# Side-chain replacements in a minibinder against Cas2

The binder covers a largely helical, positively charged patch of bacterial Cas2, a CRISPR-associated endoribonuclease. Lysines and arginines dominate this surface, with a histidine, a few small residues and some glutamates among them.

Target sequence: MTEKLKKKVVVSYDVPEDKRRTKIHKILKSYGQWVQYSVFECQLTETQYAKLRSRLHKLIKPDTDSIRFYFLCACCFDKIERIGGEQPRNETIFFAE

Starting binder, 76 residues: NNKKKEEEEEEEEEEEDESEYMIDYMAKIALEVVRKKGLSSEDDIRRLAREIFDDVSEKTINRVVRRIMKKLAELQ

Predicted complex (target, then binder):
């Protein structure tokens, strides 16, 4: 059992510069679900998580940008309360405001 | 023409191959996976590094692997 369970990771970022923000968004779309402005919910293997960390770190400017990774156990991830927006887990239509 | 071509290729690869700071960061995050998987051989670690960092040059991979091996030695 080398990579048995995926990590539940919520990624939130604050990147004022438009080009960098768009590039970060594009990268994150390949790793997880866009759930609201500058927030993604991801389920990642250890290897995928390491790869994502590297790619995002390469793009940010620490003086102006920030990014946060919130690690949740499965039970806590299932308890995320979502008011408005998409349904959890299943394919959903994204509703932008 | 050859001179211009070489300069462009070097700049593109160098831009993808990062500073010592980024090499150390890449080694640090890869080391977390190395330790969780219990890898110790350089071949296994190199294979993992290629899987994680599949968008960088082999030169960068070699630098990261050497750094990982150094960090592993420091933990003993």
């Amino acid at each position: 059992m080398t990579e048995k369970l995926k990590k539940k990771v919520v990624v939130s970022y604050d990147v004022p510069e438009d080009k960098r923000r768009t590039k970060i968004h594009k990268i994150l779309k390949s790793y997880g679900q866009w759930v609201q402005y500058s927030v993604f919910e991801c389920q990642l293997t250890e290897t995928q998580y390491a790869k994502l960390r590297s790619r995002l770190h390469k793009l940010i400017k620490p003086d102006t940008d920030s990014i946060r990774f919130y690690f949740l156990c499965a039970c806590c991830f299932d308890k995320i309360e979502r008011i408005g927006g998409e349904q959890p887990r299943n394919e959903t239509i994204f509703f932008a405001e | 023409n050859n001179k211009k071509k070489e300069e462009e290729e070097e700049e593109e690869e160098e831009e993808e191959d990062e500073s010592e700071y980024m090499i150390d960061y890449m080694a640090k995050i890869a080391l977390e996976v190395v330790r969780k998987k219990g890898l110790s051989s350089e071949d296994d670690i190199r294979r993992l590094a290629r899987e994680i960092f599949d968008d960088v040059s082999e030169k960068t991979i070699n630098r990261v692997v050497r750094r990982i091996m150094k960090k592993l030695a420091e933990l003993q």

All structures and effects on binding described here are computational predictions, and none has been measured. Each candidate is built from the reference, meaning the best design so far, and compared with it.

At the start, the binder's second helix lays Tyr21, Met22 and Tyr25 against target His57, and Ile29 against target Ala50, Arg53 and Ser54. Its third helix and the following loop add Ile52 and Phe53, and salt bridges surround this packing.

## Glu32 to His, Lys37 to Val

What happens when two charged residues in the binder's second helix become histidine and valine?

The modelled interface deteriorates. Glu32 forms a salt bridge with target Arg53, and Lys37 forms one with target Glu3. Neither new side chain offers the same charge, which may explain why the candidate has no reliable placement, though the two effects cannot be separated.

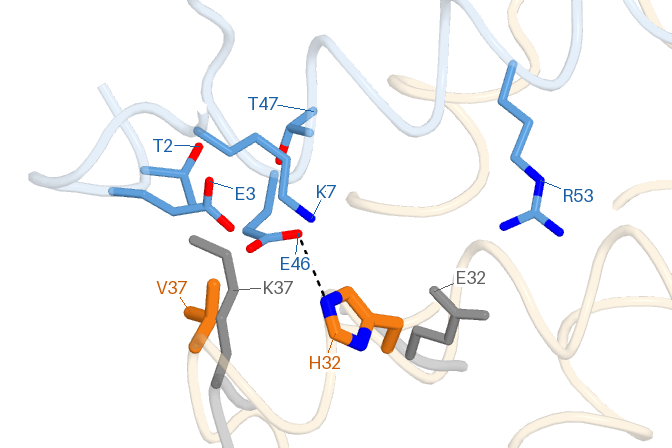
Binder Glu32 to His and Lys37 to Val near target Glu3, Glu46 and Arg53, with old side chains gray, new ones orange and target residues blue. These views use one predicted model apiece and draw its polar contacts as dashes; the discussion ignores those that don't recur across predictions.

## Tyr21 to Asn, Ile29 to Gln, Val33 to Ser

How does a more polar face on that helix fare?

It is predicted to diminish binding. The original residues pack along the target: Tyr21 on His57, Ile29 on Ala50, Arg53 and Ser54, and Val33 on Glu46. The candidate's position becomes uncertain, plausibly because polar groups are costlier to bury.

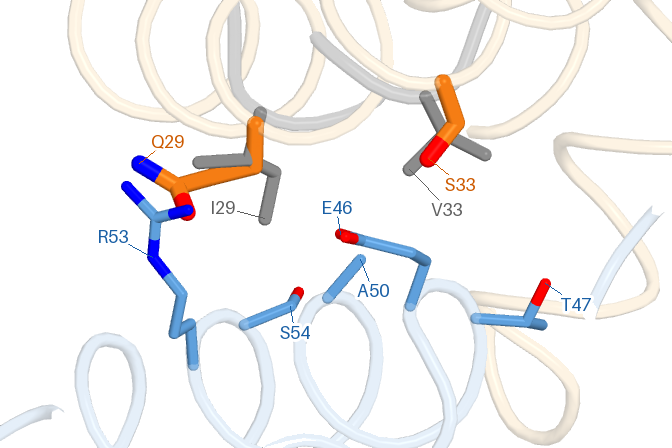
Binder Ile29 to Gln and Val33 to Ser, overlaid on the earlier pose, near target Glu46, Ala50, Arg53 and Ser54.

## Glu15 to Ile, Ile52 to Phe

What follows from isoleucine in a binder loop and phenylalanine in its third helix?

The modelled interface deteriorates sharply. Glu15 has no lasting target contact, whereas Ile52 rests on target Ala50 and Lys51. No dependable pose emerges. A ring too bulky for that spot is the likelier cause, although it is not tested alone.

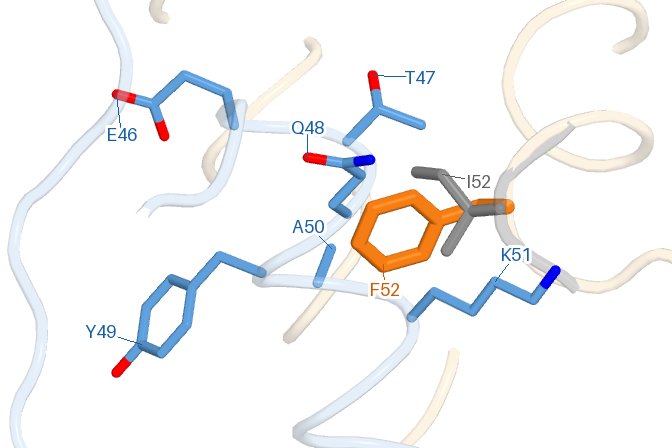
Binder Ile52 to Phe, overlaid on the earlier pose, near target Thr47, Ala50 and Lys51.

## Glu18 to Asn

What does a neutral amide do at this loop position?

Predicted binding is essentially unchanged. Glu18's salt bridge with target Lys58 goes, and Asn18 finds no regular partner. Binder Ile29 also leaves target Ala50, and binder Lys37 loses its bridge to target Glu3. These contacts appear dispensable, but with no gain the reference stays.

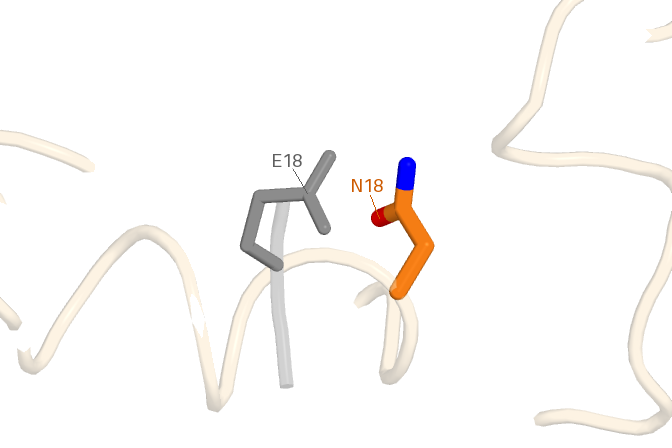
Binder Glu18 to Asn, with the old binder overlaid on the new pose and no target residue close enough to draw.

## Glu18 to Lys

And if the charge there is reversed?

The modelled interface holds about level. Binder Lys18 makes no stable contact in place of the bridge to target Lys58, and the link from binder Lys37 to target Glu3 lapses again. A flexible loop may let the like charges avoid each other.

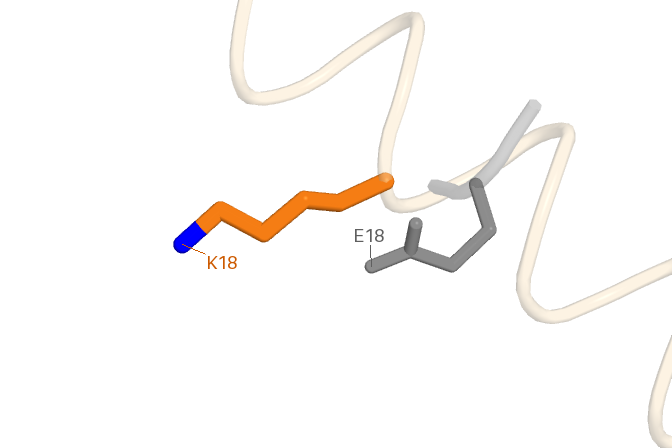
Binder Glu18 to Lys, with the old binder overlaid on the new pose and no target residue in range.

## Tyr25 to Leu, Glu32 to Ala, Phe53 to Gln

How does the binder respond to three smaller side chains?

The combination is predicted to diminish binding. In the reference, Tyr25 lies on target His57, Glu32 pairs with target Arg53, and Phe53 covers target Ser54. Losing the rings and the charge together probably removes too much support, and the candidate cannot be placed with confidence.

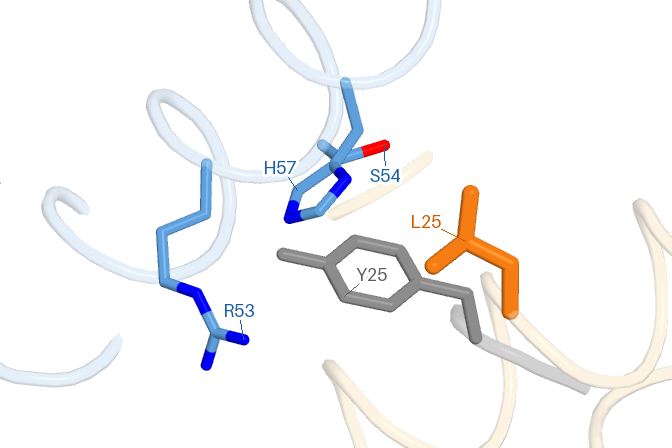
Binder Tyr25 to Leu beside target Arg53, Ser54 and His57.

## Glu16 to Ile

What is the effect of isoleucine in the binder's acidic stretch?

There is little change in predicted binding. Neither residue keeps in touch with the target, so the chemistry here seems to matter little. Binder Lys37 again loses its bridge to target Glu3, at no evident cost.

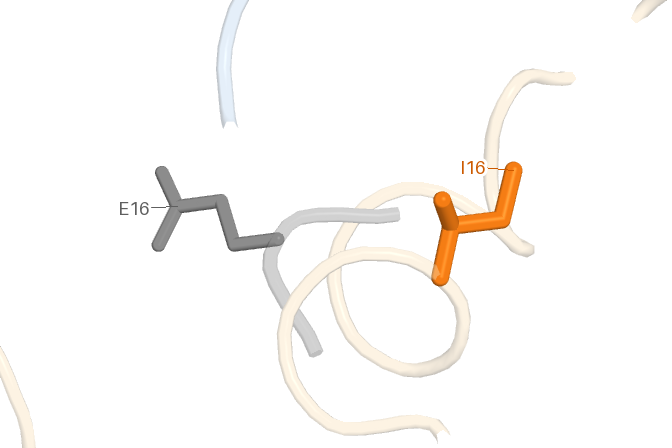
Binder Glu16 to Ile, with the old binder overlaid on the new pose and no target residue nearby.

## Glu18 to Tyr

What does an aromatic ring do at binder position 18?

The modelled interface improves, and this candidate becomes the reference. Tyr18 packs against target Lys58 in place of the salt bridge. A ring can lie along lysine's hydrocarbon chain, which may be why it helps where asparagine and lysine do not. The gain comes even though binder Ile29 parts from target Ala50 and binder Lys37 from target Glu3.

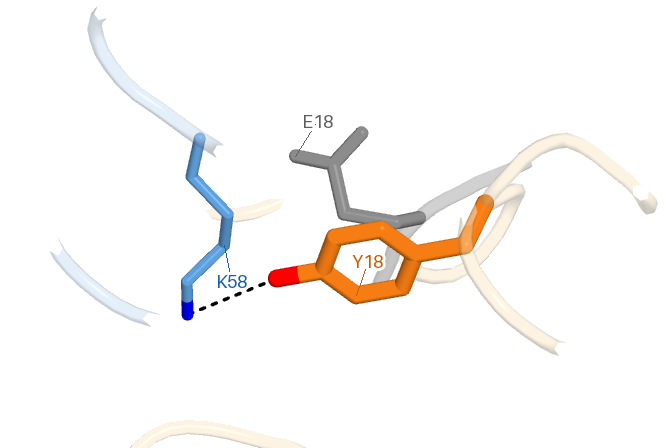
Binder Glu18 to Tyr beside target Lys58.

## Ile29 to Tyr, Glu32 to Gln

What comes of a ring and an amide midway along the second helix?

They are predicted to diminish binding greatly. Ile29 fits against target Arg53 and Ser54, while Glu32 balances that arginine's charge. Tyrosine may crowd the site just as glutamine weakens the attraction, and no convincing complex results.

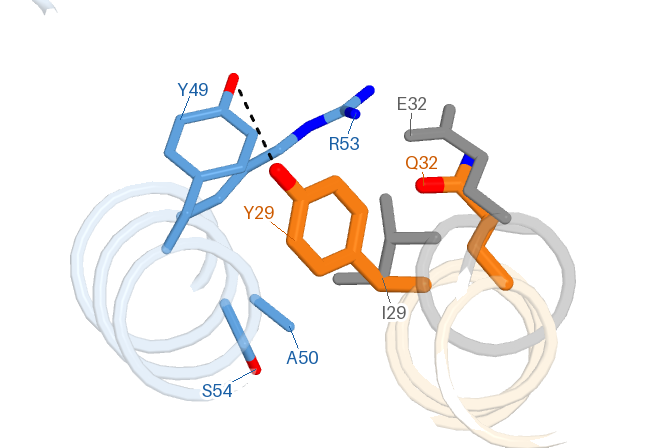
Binder Ile29 to Tyr and Glu32 to Gln near target Ala50, Arg53 and Ser54.

## Lys37 to Glu

How does charge reversal at binder position 37 play out?

The modelled interface is much the same, so Lys37 stays in the reference. Both lysine and glutamate only graze target Thr47, which suggests that this position contributes little.

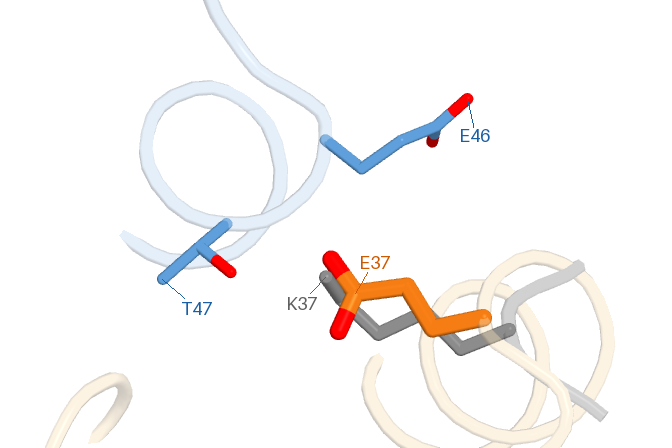
Binder Lys37 to Glu near target Glu46 and Thr47.

## Lys37 to Glu, Phe53 to His, Lys59 to Arg

What if that reversal comes with histidine and arginine replacements?

The set is predicted to boost binding, and all three enter the reference. Where Phe53 packed on target Ser54, binder His53 makes a hydrogen bond to it. Glu37 still just brushes target Thr47, and position 59 remains out of contact. Binder Asp55 gains packing on target Lys58, while binder Ile52 loses it on target Lys51. Histidine's polar ring suits a serine and is a plausible contributor, but its share is not isolated.

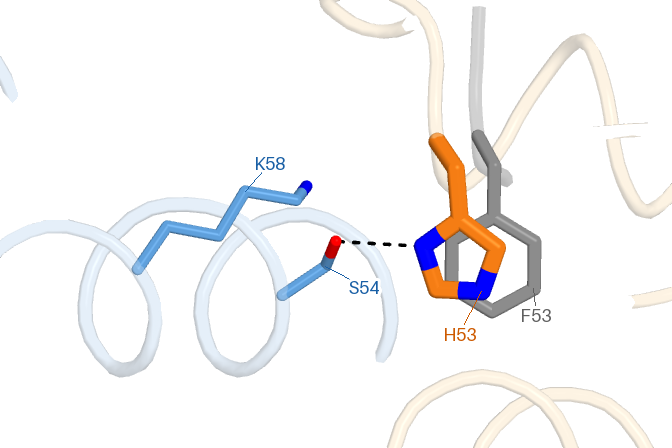
Binder Phe53 to His near target Ser54 and Lys58.

## Val65 to Ile

What does a slightly larger side chain do in the binder's fourth helix?

Predicted binding hardly moves. Neither valine nor isoleucine engages the target, and Val65 is retained.

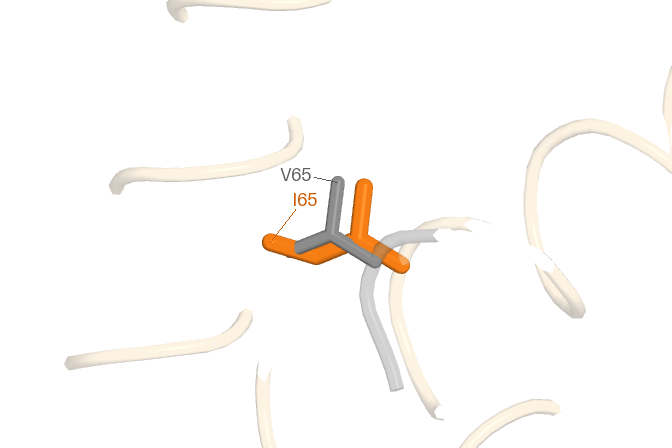
Binder Val65 to Ile, with no target residue close enough to draw.

## Tyr25 to Trp, Ile52 to Met

How do tryptophan and methionine fare at two packing positions?

The modelled interface deteriorates severely. Tyr25 sits on target His57 and Ile52 on target Ala50, but the candidate has no well-defined pose. Both replacements are hydrophobic, so the likely problem is shape: a wider ring, an unbranched chain, or both.

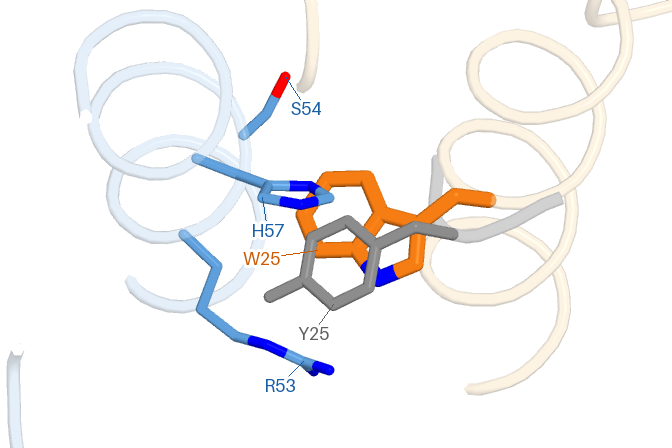
Binder Tyr25 to Trp near target Arg53, Ser54 and His57.

## Glu11 to Gln

What follows from removing a charge in the binder's first helix?

The modelled interface neither gains nor loses appreciably. Glu11 reaches target Lys23 through a salt bridge, and Gln11 has no consistent contact. This outlying bridge seems to add little, and the reference is unchanged.

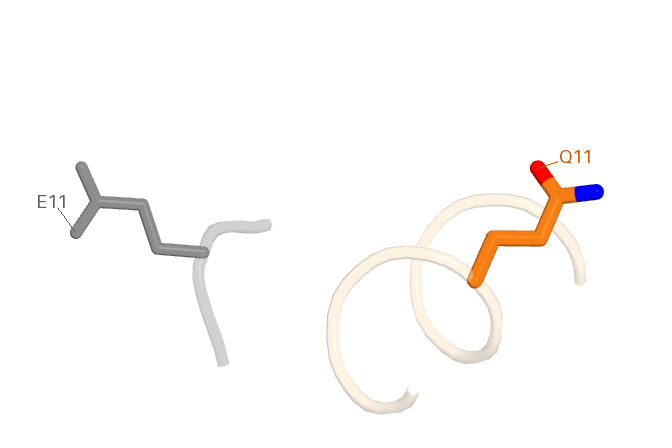
Binder Glu11 to Gln, with the old binder overlaid on the new pose and no target residue in range.

## Glu15 to Asp, Glu32 to Gln, Glu37 to Arg

How does exchanging these three binder glutamates turn out?

It is predicted to diminish binding. Position 15 stays clear of the target. Arg37 goes beyond glutamate's faint touch, bridging to target Glu3 and hydrogen bonding to target Thr47, while Gln32 reduces the salt bridge with target Arg53 to a hydrogen bond. The lost charge pairing may outweigh the new contacts at the edge.

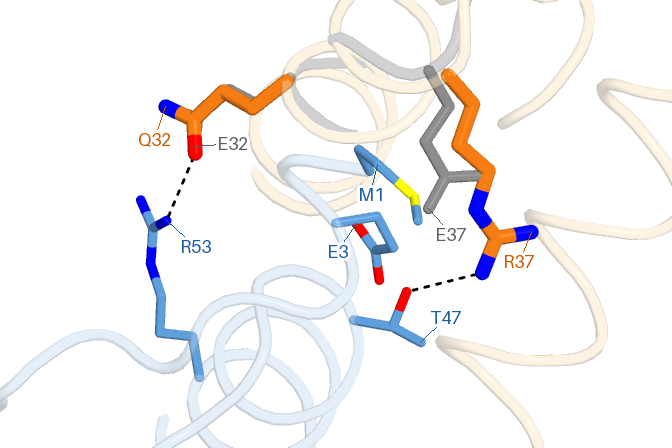
Binder Glu32 to Gln and Glu37 to Arg near target Glu3, Thr47 and Arg53.

## Tyr18 to Glu, Glu37 to Lys

What happens when two binder positions return to their starting residues?

The modelled interface deteriorates. Tyr18's packing on target Lys58 gives way to a glancing touch from glutamate, while either residue at 37 scarcely meets target Thr47. Given the earlier single replacements at both sites, losing the ring is the probable cause.

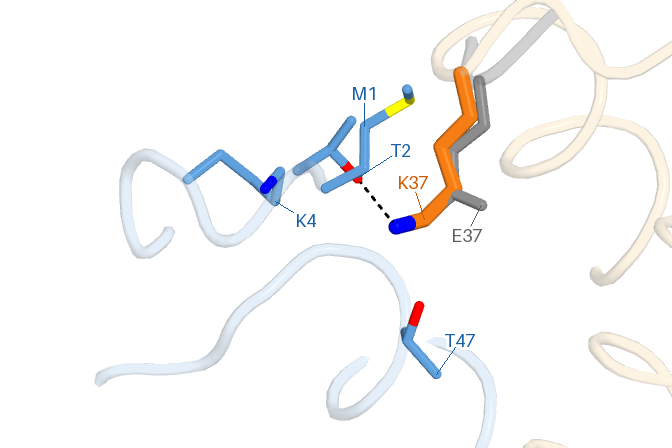
Binder Glu37 to Lys near target Lys4 and Thr47.

## Ala30 to Thr, Arg35 to Leu

What do threonine and leucine bring to the second helix?

Together they are predicted to boost binding, and both are carried forward. Neither position contacts the target steadily, before or after, but binder Tyr21 gains a hydrogen bond to target His57. The helix may settle slightly differently, though their own contacts do not explain the gain.

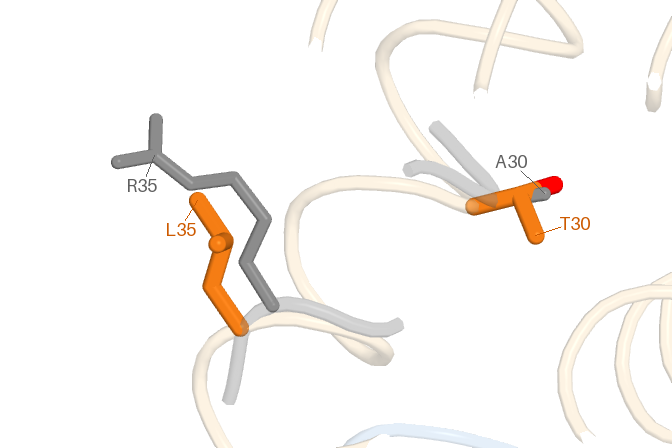
Binder Ala30 to Thr and Arg35 to Leu, with no target residue close enough to draw.

## What this Cas2 surface asks of a binder

The best design carries Tyr18, Thr30, Leu35, Glu37, His53 and Arg59. Its modelled interface is confidently placed and much improved over the start.

Final binder: NNKKKEEEEEEEEEEEDYSEYMIDYMAKITLEVVLKEGLSSEDDIRRLAREIHDDVSERTINRVVRRIMKKLAELQ

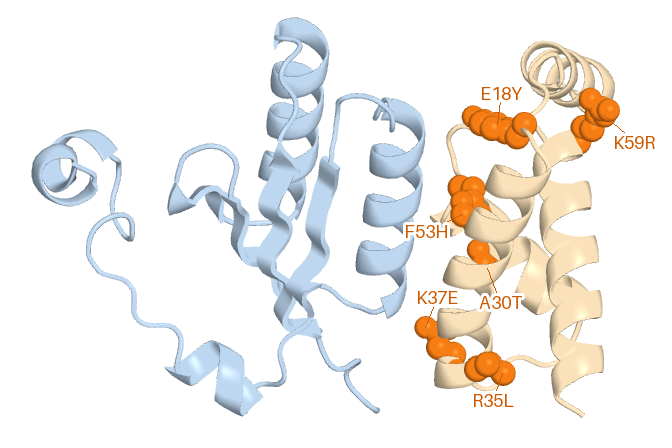
The final complex, with the target pale blue, the binder pale orange and side chains that differ from the start as orange spheres.

The predictions favor a close-fitting, largely nonpolar strip on the binder: Tyr21, Met22 and Tyr25 around target His57, Ile29 on target Arg53 and Ser54, Val33 on target Glu46, and Ile52 on target Ala50. Tyrosine at binder position 18 extends it over target Lys58, the only gain traced to a single replacement.

Around that strip they favor complementary polar groups. Binder Glu32 pairs with target Arg53, Asp54 with target Lys51 and Arg55, Asp55 with target Lys58, and Lys36 with target Glu46, while binder His53 hydrogen bonds to target Ser54. Outlying salt bridges to target Glu3 and Lys23 appear optional.

The changes to avoid are larger rings at binder positions 25, 29 or 52, a polar substitute for the packing strip, and loss of the negative charge at 32. Each is tried only alongside other replacements, so these cautions are inferred from patterns among the candidates.